Student: The target is the insertion element IS150 protein InsJ-like helix-turn-helix domain-containing protein.

Target sequence: MPKRSPRDQKAEELKQTGTLNPHADTVTDPLFQQNLFFDPRDLLQARYEMLRRHTAEQMSILEAAAAFGVSRPTFYQAQASFQRSGLAGLLPARRGPKGGHKLSAEVLDYVVSLRESERQLTTVQCVKAIQERFAITVHRRSLERALARRKKKPRQQT

Starting minibinder: QSAIFEAMFEFMQNYPKTKDRRLRRRFPLYFRAFRAEARKIPRLSARRRRKLKKFEKILKKIKKLQ

Predicted complex (target, then binder):
Amino acid sequence: MPKRSPRDQKAEELKQTGTLNPHADTVTDPLFQQNLFFDPRDLLQARYEMLRRHTAEQMSILEAAAAFGVSRPTFYQAQASFQRSGLAGLLPARRGPKGGHKLSAEVLDYVVSLRESERQLTTVQCVKAIQERFAITVHRRSLERALARRKKKPRQQT
Amino acid sequence: QSAIFEAMFEFMQNYPKTKDRRLRRRFPLYFRAFRAEARKIPRLSARRRRKLKKFEKILKKIKKLQ
């Protein structure tokens, strides 16, 4: 991947954090058209600026939502979340591997089989292997905890 | 353009208030873009240069916490 591709490191970060703006092509605000900083692909910046235009520049809610490609319900949700939590409130709710996506028995069995054939595999290497085979992203510590739970003693027989 | 600096600065002012790790991870990206855009502004005032330096200090703090 080290070619001189037009790939944008920011775009990769936006994808990895779930903050790539699905409405980037509908952002018409002039500030976002020719700027290294304000990027229509950046959901966080788009939502913040939309709110600021209403609050500080008296753009109507309808105009601000339209300029940034969102519905009025989304505007109100973003406004309430920003008032509550600042910028952090504008991040999407995380659907992380820990909360909603489980390290299933199938995934853990795969890791165990990998280590049976190559015992020096680090947890980081196992996380990468999970990502490559199952297309899920797990944190190293989540895998460590799940593996530890499977090896837990004492045995639950008597 | 002068209005663009103030818009960038207002966005960046939200960072000293946050402890969210996802936001802290983004700060270097935003600051680098902020600085690059600020360099395009002819005759950037001393006041605005001081504002940029405030965020450079914040970047150093974030790097120490890594």

Tutor: All structures and binding effects here are inferred by computation, not observed.

Student: The starting design is our template. Its loop residue Asp20 grazes target Ala88 and Leu91, while its Leu23, on helix 2, packs against both and Leu87. Does the D20S/L23D variant show enhanced predicted affinity?

Tutor: No, greatly diminished. Ser20 has no steady contact, and Asp23 only brushes target Leu91. A charge probably suits this hydrophobic patch poorly, though either mutation could be responsible.

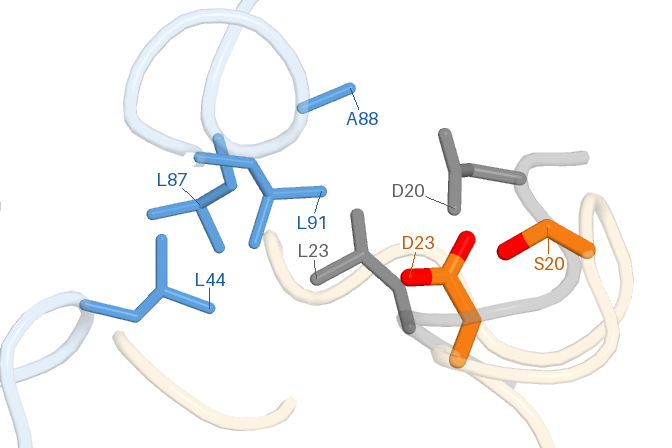
D20S and L23D near target Leu87, Ala88 and Leu91, with old side chains gray, new ones orange and target residues blue. These views use one predicted model apiece and draw its polar contacts as dashes; a bond that most other predictions lack is treated as absent in the text.

Student: If we make D20M alone, at that lightly touching loop position, do we lose predicted affinity?

Tutor: Yes, it falls sharply, and the binder cannot be placed reliably. Its Asp20 may help shape the loop, since such faint contacts don't explain the loss.

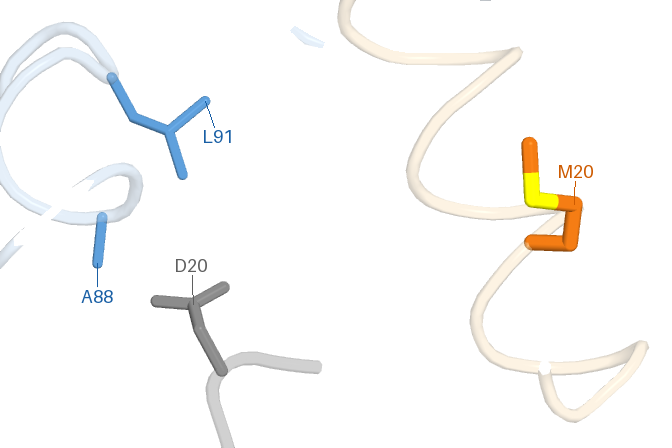
D20M, overlaid on the template's pose, near target Ala88 and Leu91.

Student: Binder Glu37, on helix 2, rests against target Asn35 and Leu36, hydrogen-bonding to the latter's backbone. Up, down, or flat: how does E37A affect modelled binding?

Tutor: Flat, so Glu37 stays. Alanine skims target Leu36 and Phe37, while binder Lys40 moves against Leu36, perhaps compensating.

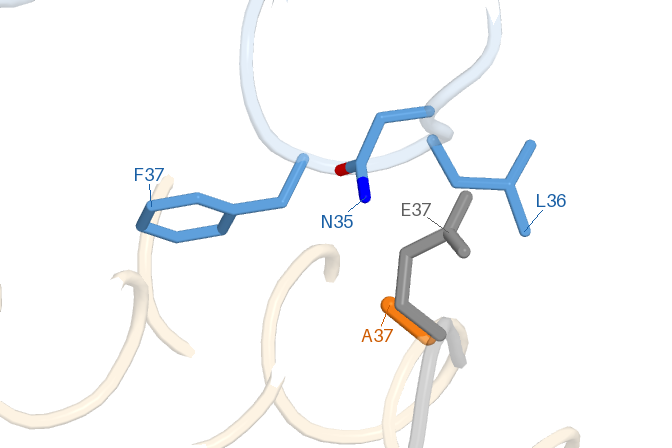
E37A beside target Asn35, Leu36 and Phe37.

Student: Binder Phe11, on helix 1, sits among target Phe37, Leu44, Gln45, Tyr48 and Leu87. Binder Phe34, on helix 2, also meets Phe37. Which way does predicted binding move with F11D/F34V?

Tutor: Steeply downward, with no dependable bound arrangement. Burying a charge and shrinking another side chain probably disrupt the hydrophobic cluster, but their effects aren't separated.

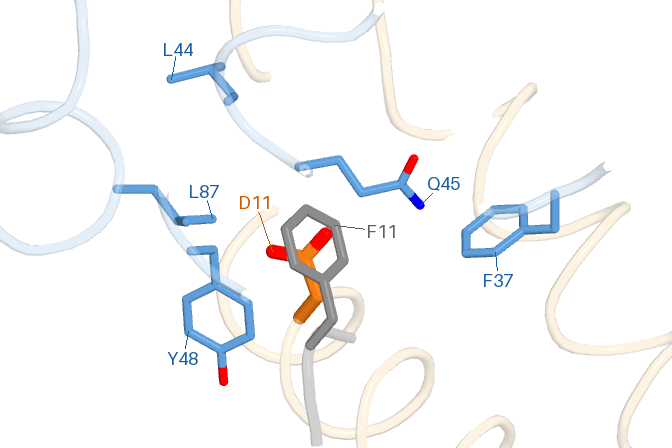
F11D among target Phe37, Leu44, Gln45, Tyr48 and Leu87.

Student: Is computed binding enhanced by F11M/F34Q, replacing the same two rings?

Tutor: No, diminished. Met11 keeps the old partners except target Leu87, and Gln34 scarcely reaches target Phe37. Aromatic bulk seems useful at one or both positions.

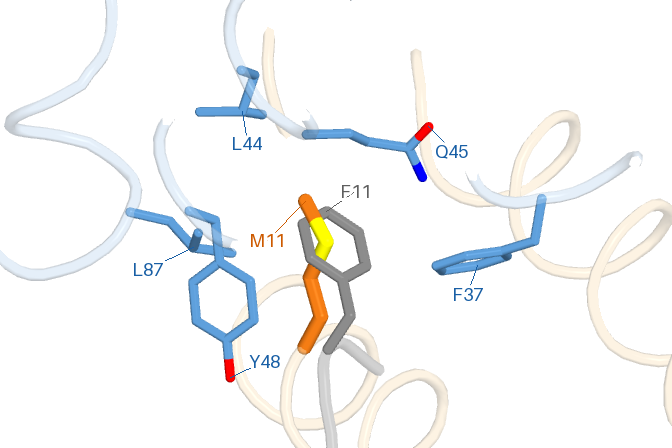
F11M among target Phe37, Leu44, Gln45, Tyr48 and Leu87.

Student: On helix 1, binder Glu10 makes a salt bridge with target Arg52 and a backbone hydrogen bond to Tyr48. On helix 2, binder Arg26 pairs with target Asp42 and hydrogen-bonds to Thr19. Does E10D/R26L show enhanced predicted affinity over the template?

Tutor: Yes, enhanced, and this variant becomes the template. Asp10 hydrogen-bonds to target Tyr48, binder Leu26 and Arg25 lie against target Thr17, and binder Leu29 meets target Lys10. New packing may offset the lost salt bridges, but this comparison credits neither mutation individually.

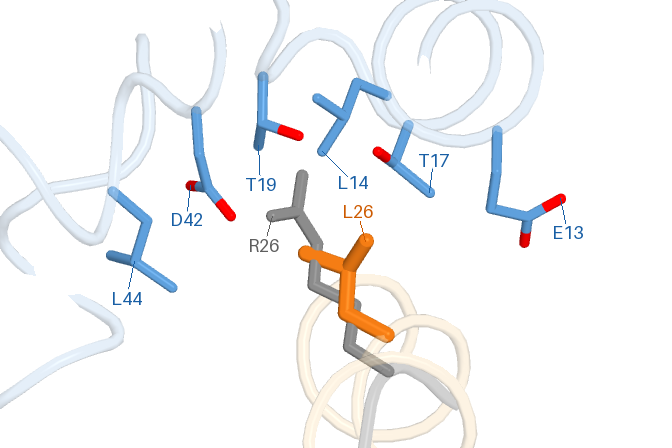
R26L near target Thr17, Thr19 and Asp42.

Student: Binder Arg25 also forms a salt bridge with target Glu13. If we make R25P, do we lose expected affinity?

Tutor: No, it is kept, though the template stays. Binder Pro25 and Leu26 both press against target Glu13, suggesting that the salt bridge is dispensable.

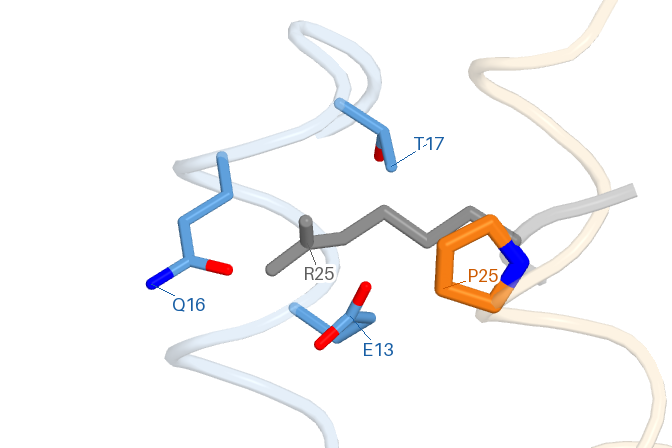
R25P beside target Glu13, Gln16 and Thr17.

Student: F11W enlarges the binder ring lying between target Phe37, Leu44 and Tyr48. Is modelled binding up, down, or flat?

Tutor: Flat, so Phe11 remains. Tryptophan trades target Leu44 for Phe38 and keeps the other partners. The site apparently accepts either aromatic side chain.

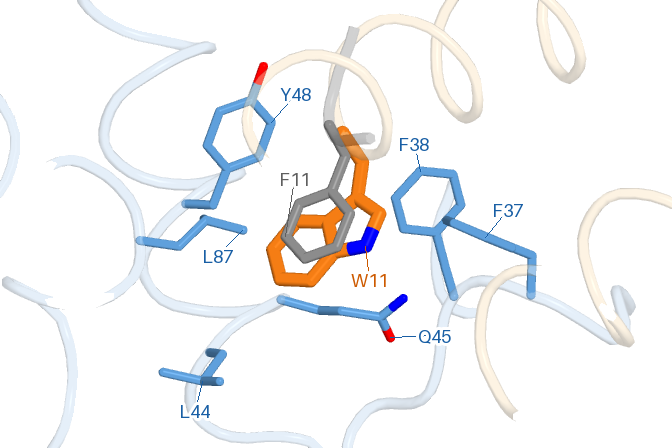
F11W among target Phe37, Phe38, Leu44 and Tyr48.

Student: Binder Leu23 contacts target Leu87, Ala88 and Leu91. For L23Y, what is the direction of any predicted change?

Tutor: Downward: computed binding deteriorates. Tyr23 meets target Leu44 and Leu87, while binder Met8, Phe11 and Met12 each lose some packing. Despite new contacts earlier in helix 1, the larger ring may unsettle the fit.

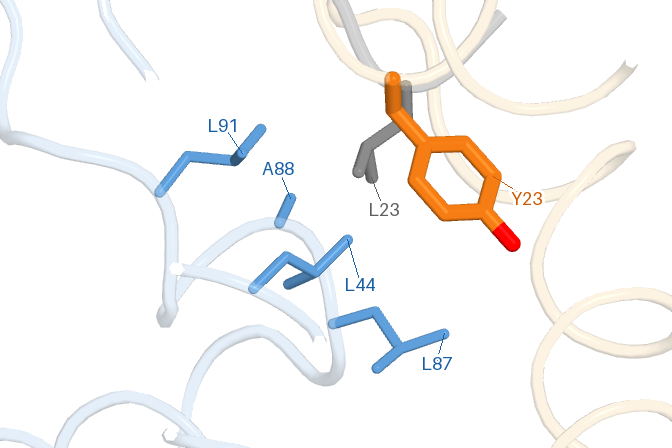
L23Y near target Leu44, Leu87, Ala88 and Leu91.

Student: Binder Ala33, on helix 2, touches target Phe37. Is predicted binding enhanced by A33M?

Tutor: No, essentially unaltered, so Ala33 stays. Methionine adds target Lys10 and Leu36, but binder Phe34 leaves target Phe37 and binder Leu23 leaves target Leu87. Gains and losses may cancel.

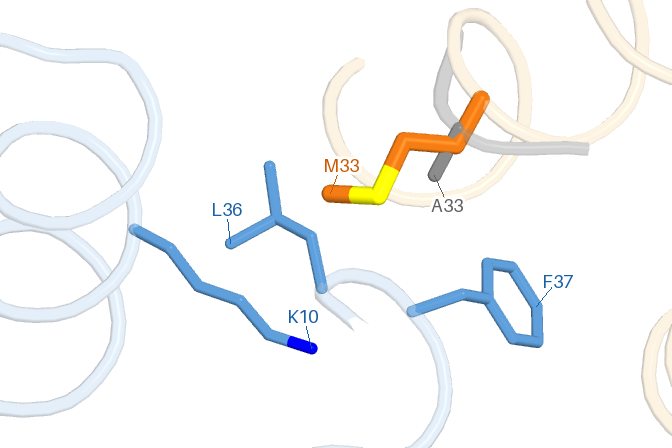
A33M beside target Lys10, Leu36 and Phe37.

Student: One turn earlier, binder Leu29 leans on target Lys10. Does L29Y show enhanced modelled affinity?

Tutor: No, comparable, and it isn't adopted. Tyrosine also reaches target Gln9 and Glu13, but covering flexible polar side chains probably earns little.

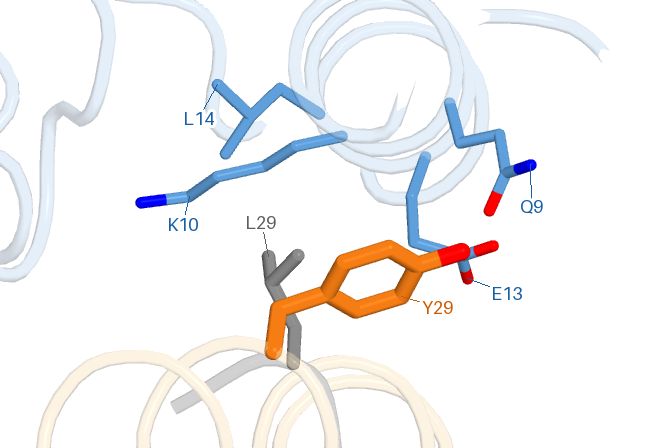
L29Y near target Gln9, Lys10 and Glu13.

Student: Binder Leu26 rests on target Thr17. If we make L26Y, do we lose predicted affinity?

Tutor: Yes, it falls, although Tyr26 packs against target Leu14, Thr17 and Thr19 and hydrogen-bonds to both threonines. Binder Asp10 loses its bond to target Tyr48, but that also happens with R25P and F11W, so the contacts don't explain this result.

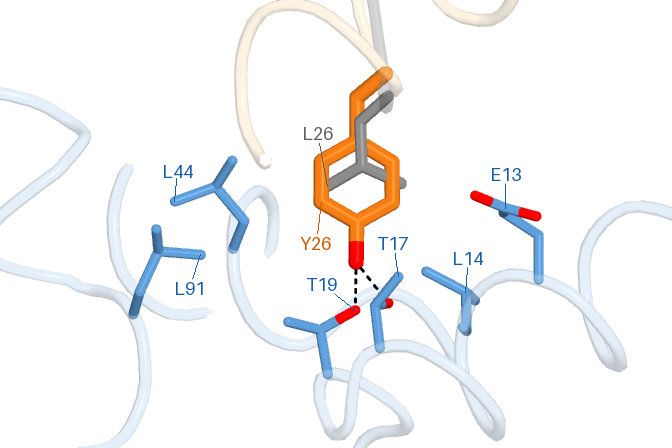
L26Y beside target Leu14, Thr17 and Thr19.

Student: R25Y/L29Y replaces the binder side chains facing target Glu13, Thr17 and Lys10. Is computed binding up, down, or flat?

Tutor: Flat, leaving the template unchanged. Tyr25 covers target Glu13 and Thr17, and Tyr29 covers target Gln9, Lys10 and Glu13. Added rings seem to offer little along this polar stretch.

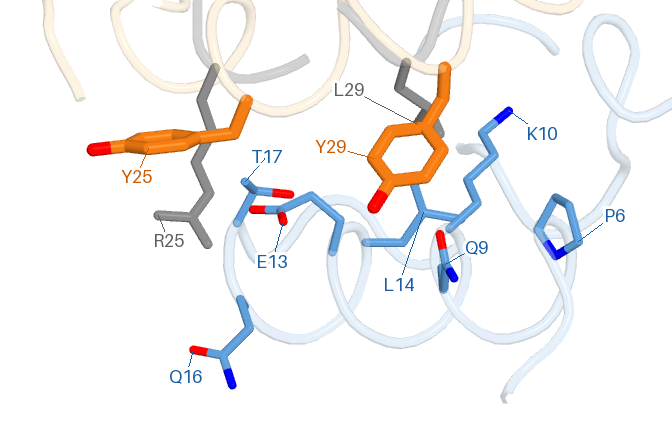
R25Y and L29Y along target Gln9, Lys10, Glu13 and Thr17.

Student: Binder Tyr30, on helix 2, hydrogen-bonds to target Asp42 and contacts Leu44 and Gln45. Which way does predicted binding move with R25F/Y30F, which also replaces the arginine paired with target Glu13?

Tutor: Downward. Phe25 lies on target Glu13, Gln16 and Thr17. Phe30 meets target Phe37, Asp42 and Leu44 without the hydrogen bond, and binder Glu37 loses its contacts. Since position 25 tolerates proline and tyrosine, the missing hydroxyl at 30 is the likelier cause, though it isn't isolated.

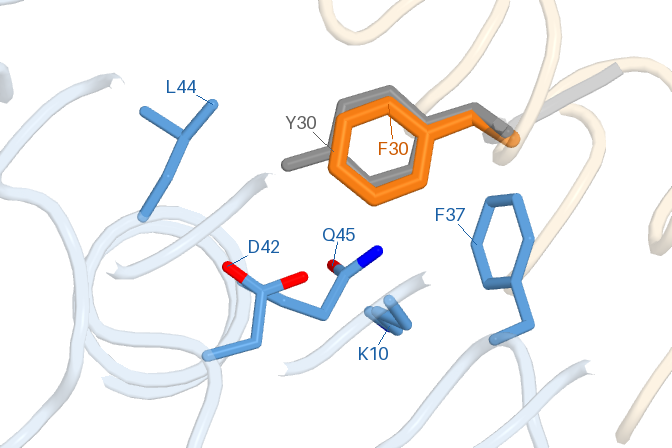
Y30F near target Phe37, Asp42, Leu44 and Gln45.

Student: Is modelled binding enhanced by L26R, returning arginine in place of the leucine on target Thr17?

Tutor: No, essentially unaltered, so Leu26 stays. Arg26 regains the salt bridge to target Asp42 and hydrogen-bonds to Thr17 and Thr19. This variant differs from the start only by E10D, suggesting that mutation supplies much of the earlier gain.

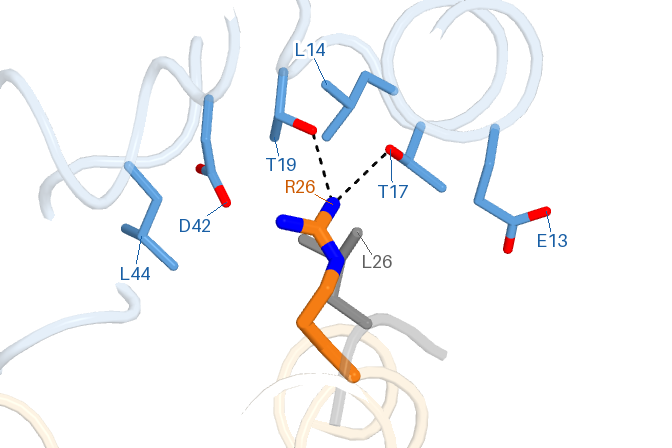
L26R near target Thr17, Thr19 and Asp42.

Student: Binder Tyr15, on helix 1, packs against target Leu87. Does Y15I show enhanced predicted affinity?

Tutor: Yes, enhanced, making it the template. Ile15 only grazes target Leu87, but binder Ile4, Leu23 and Leu26 gain contacts with target Leu31, Leu44 and Glu13, respectively. The smaller side chain may let the helices settle better, although some other contacts are lost.

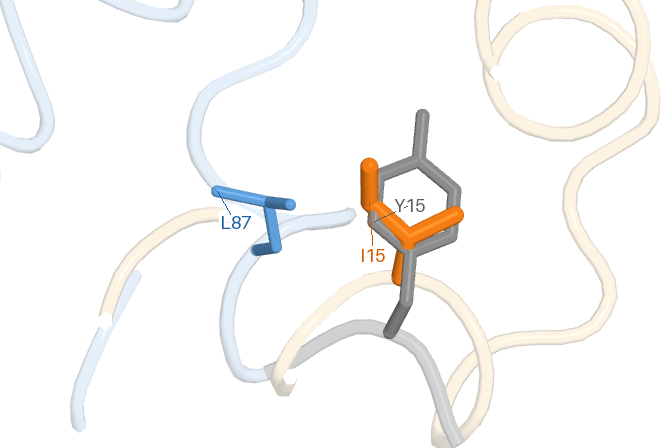
Y15I beside target Leu87.

Student: Which design is best overall?

Tutor: The one carrying E10D, Y15I and R26L, which has a confidently modelled interface and is predicted to bind far better than the start: QSAIFEAMFDFMQNIPKTKDRRLRRLFPLYFRAFRAEARKIPRLSARRRRKLKKFEKILKKIKKLQ

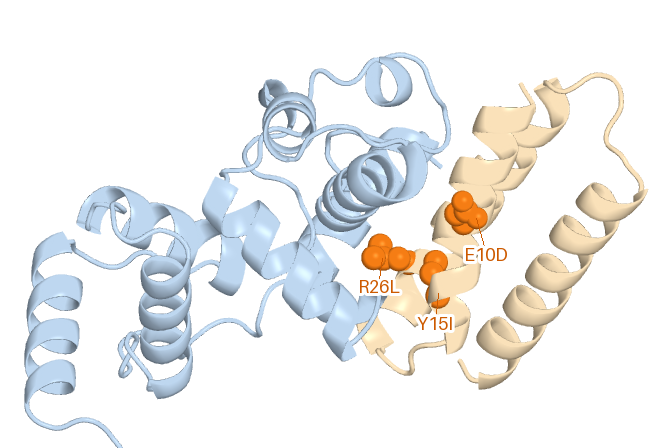
The final complex, with the target pale blue, the binder pale orange and side chains that differ from the start as orange spheres.

Student: What does this target want from a binder?

Tutor: The predictions favor a hydrophobic center: phenylalanine or tryptophan at binder position 11 against target Phe37, Tyr48 and Leu87, and leucine at 23 against target Leu87 and Leu91. Binder Met8, Met12, Ala33 and Phe34 surround target Phe37, though their individual worth is unresolved. In the binder, they also favor Asp20 in the loop, isoleucine over tyrosine at 15, probably aspartate at 10, and probably Tyr30 for its hydrogen bond to target Asp42.

Binder positions 25, 29, 33 and 37 tolerate the replacements tried, and 26 accepts leucine or arginine. Avoid methionine at 20, tyrosine at 23 or 26, removing both rings at 11 and 34, and probably any charge in the hydrophobic center. Extra contacts alone do not ensure stronger predicted binding.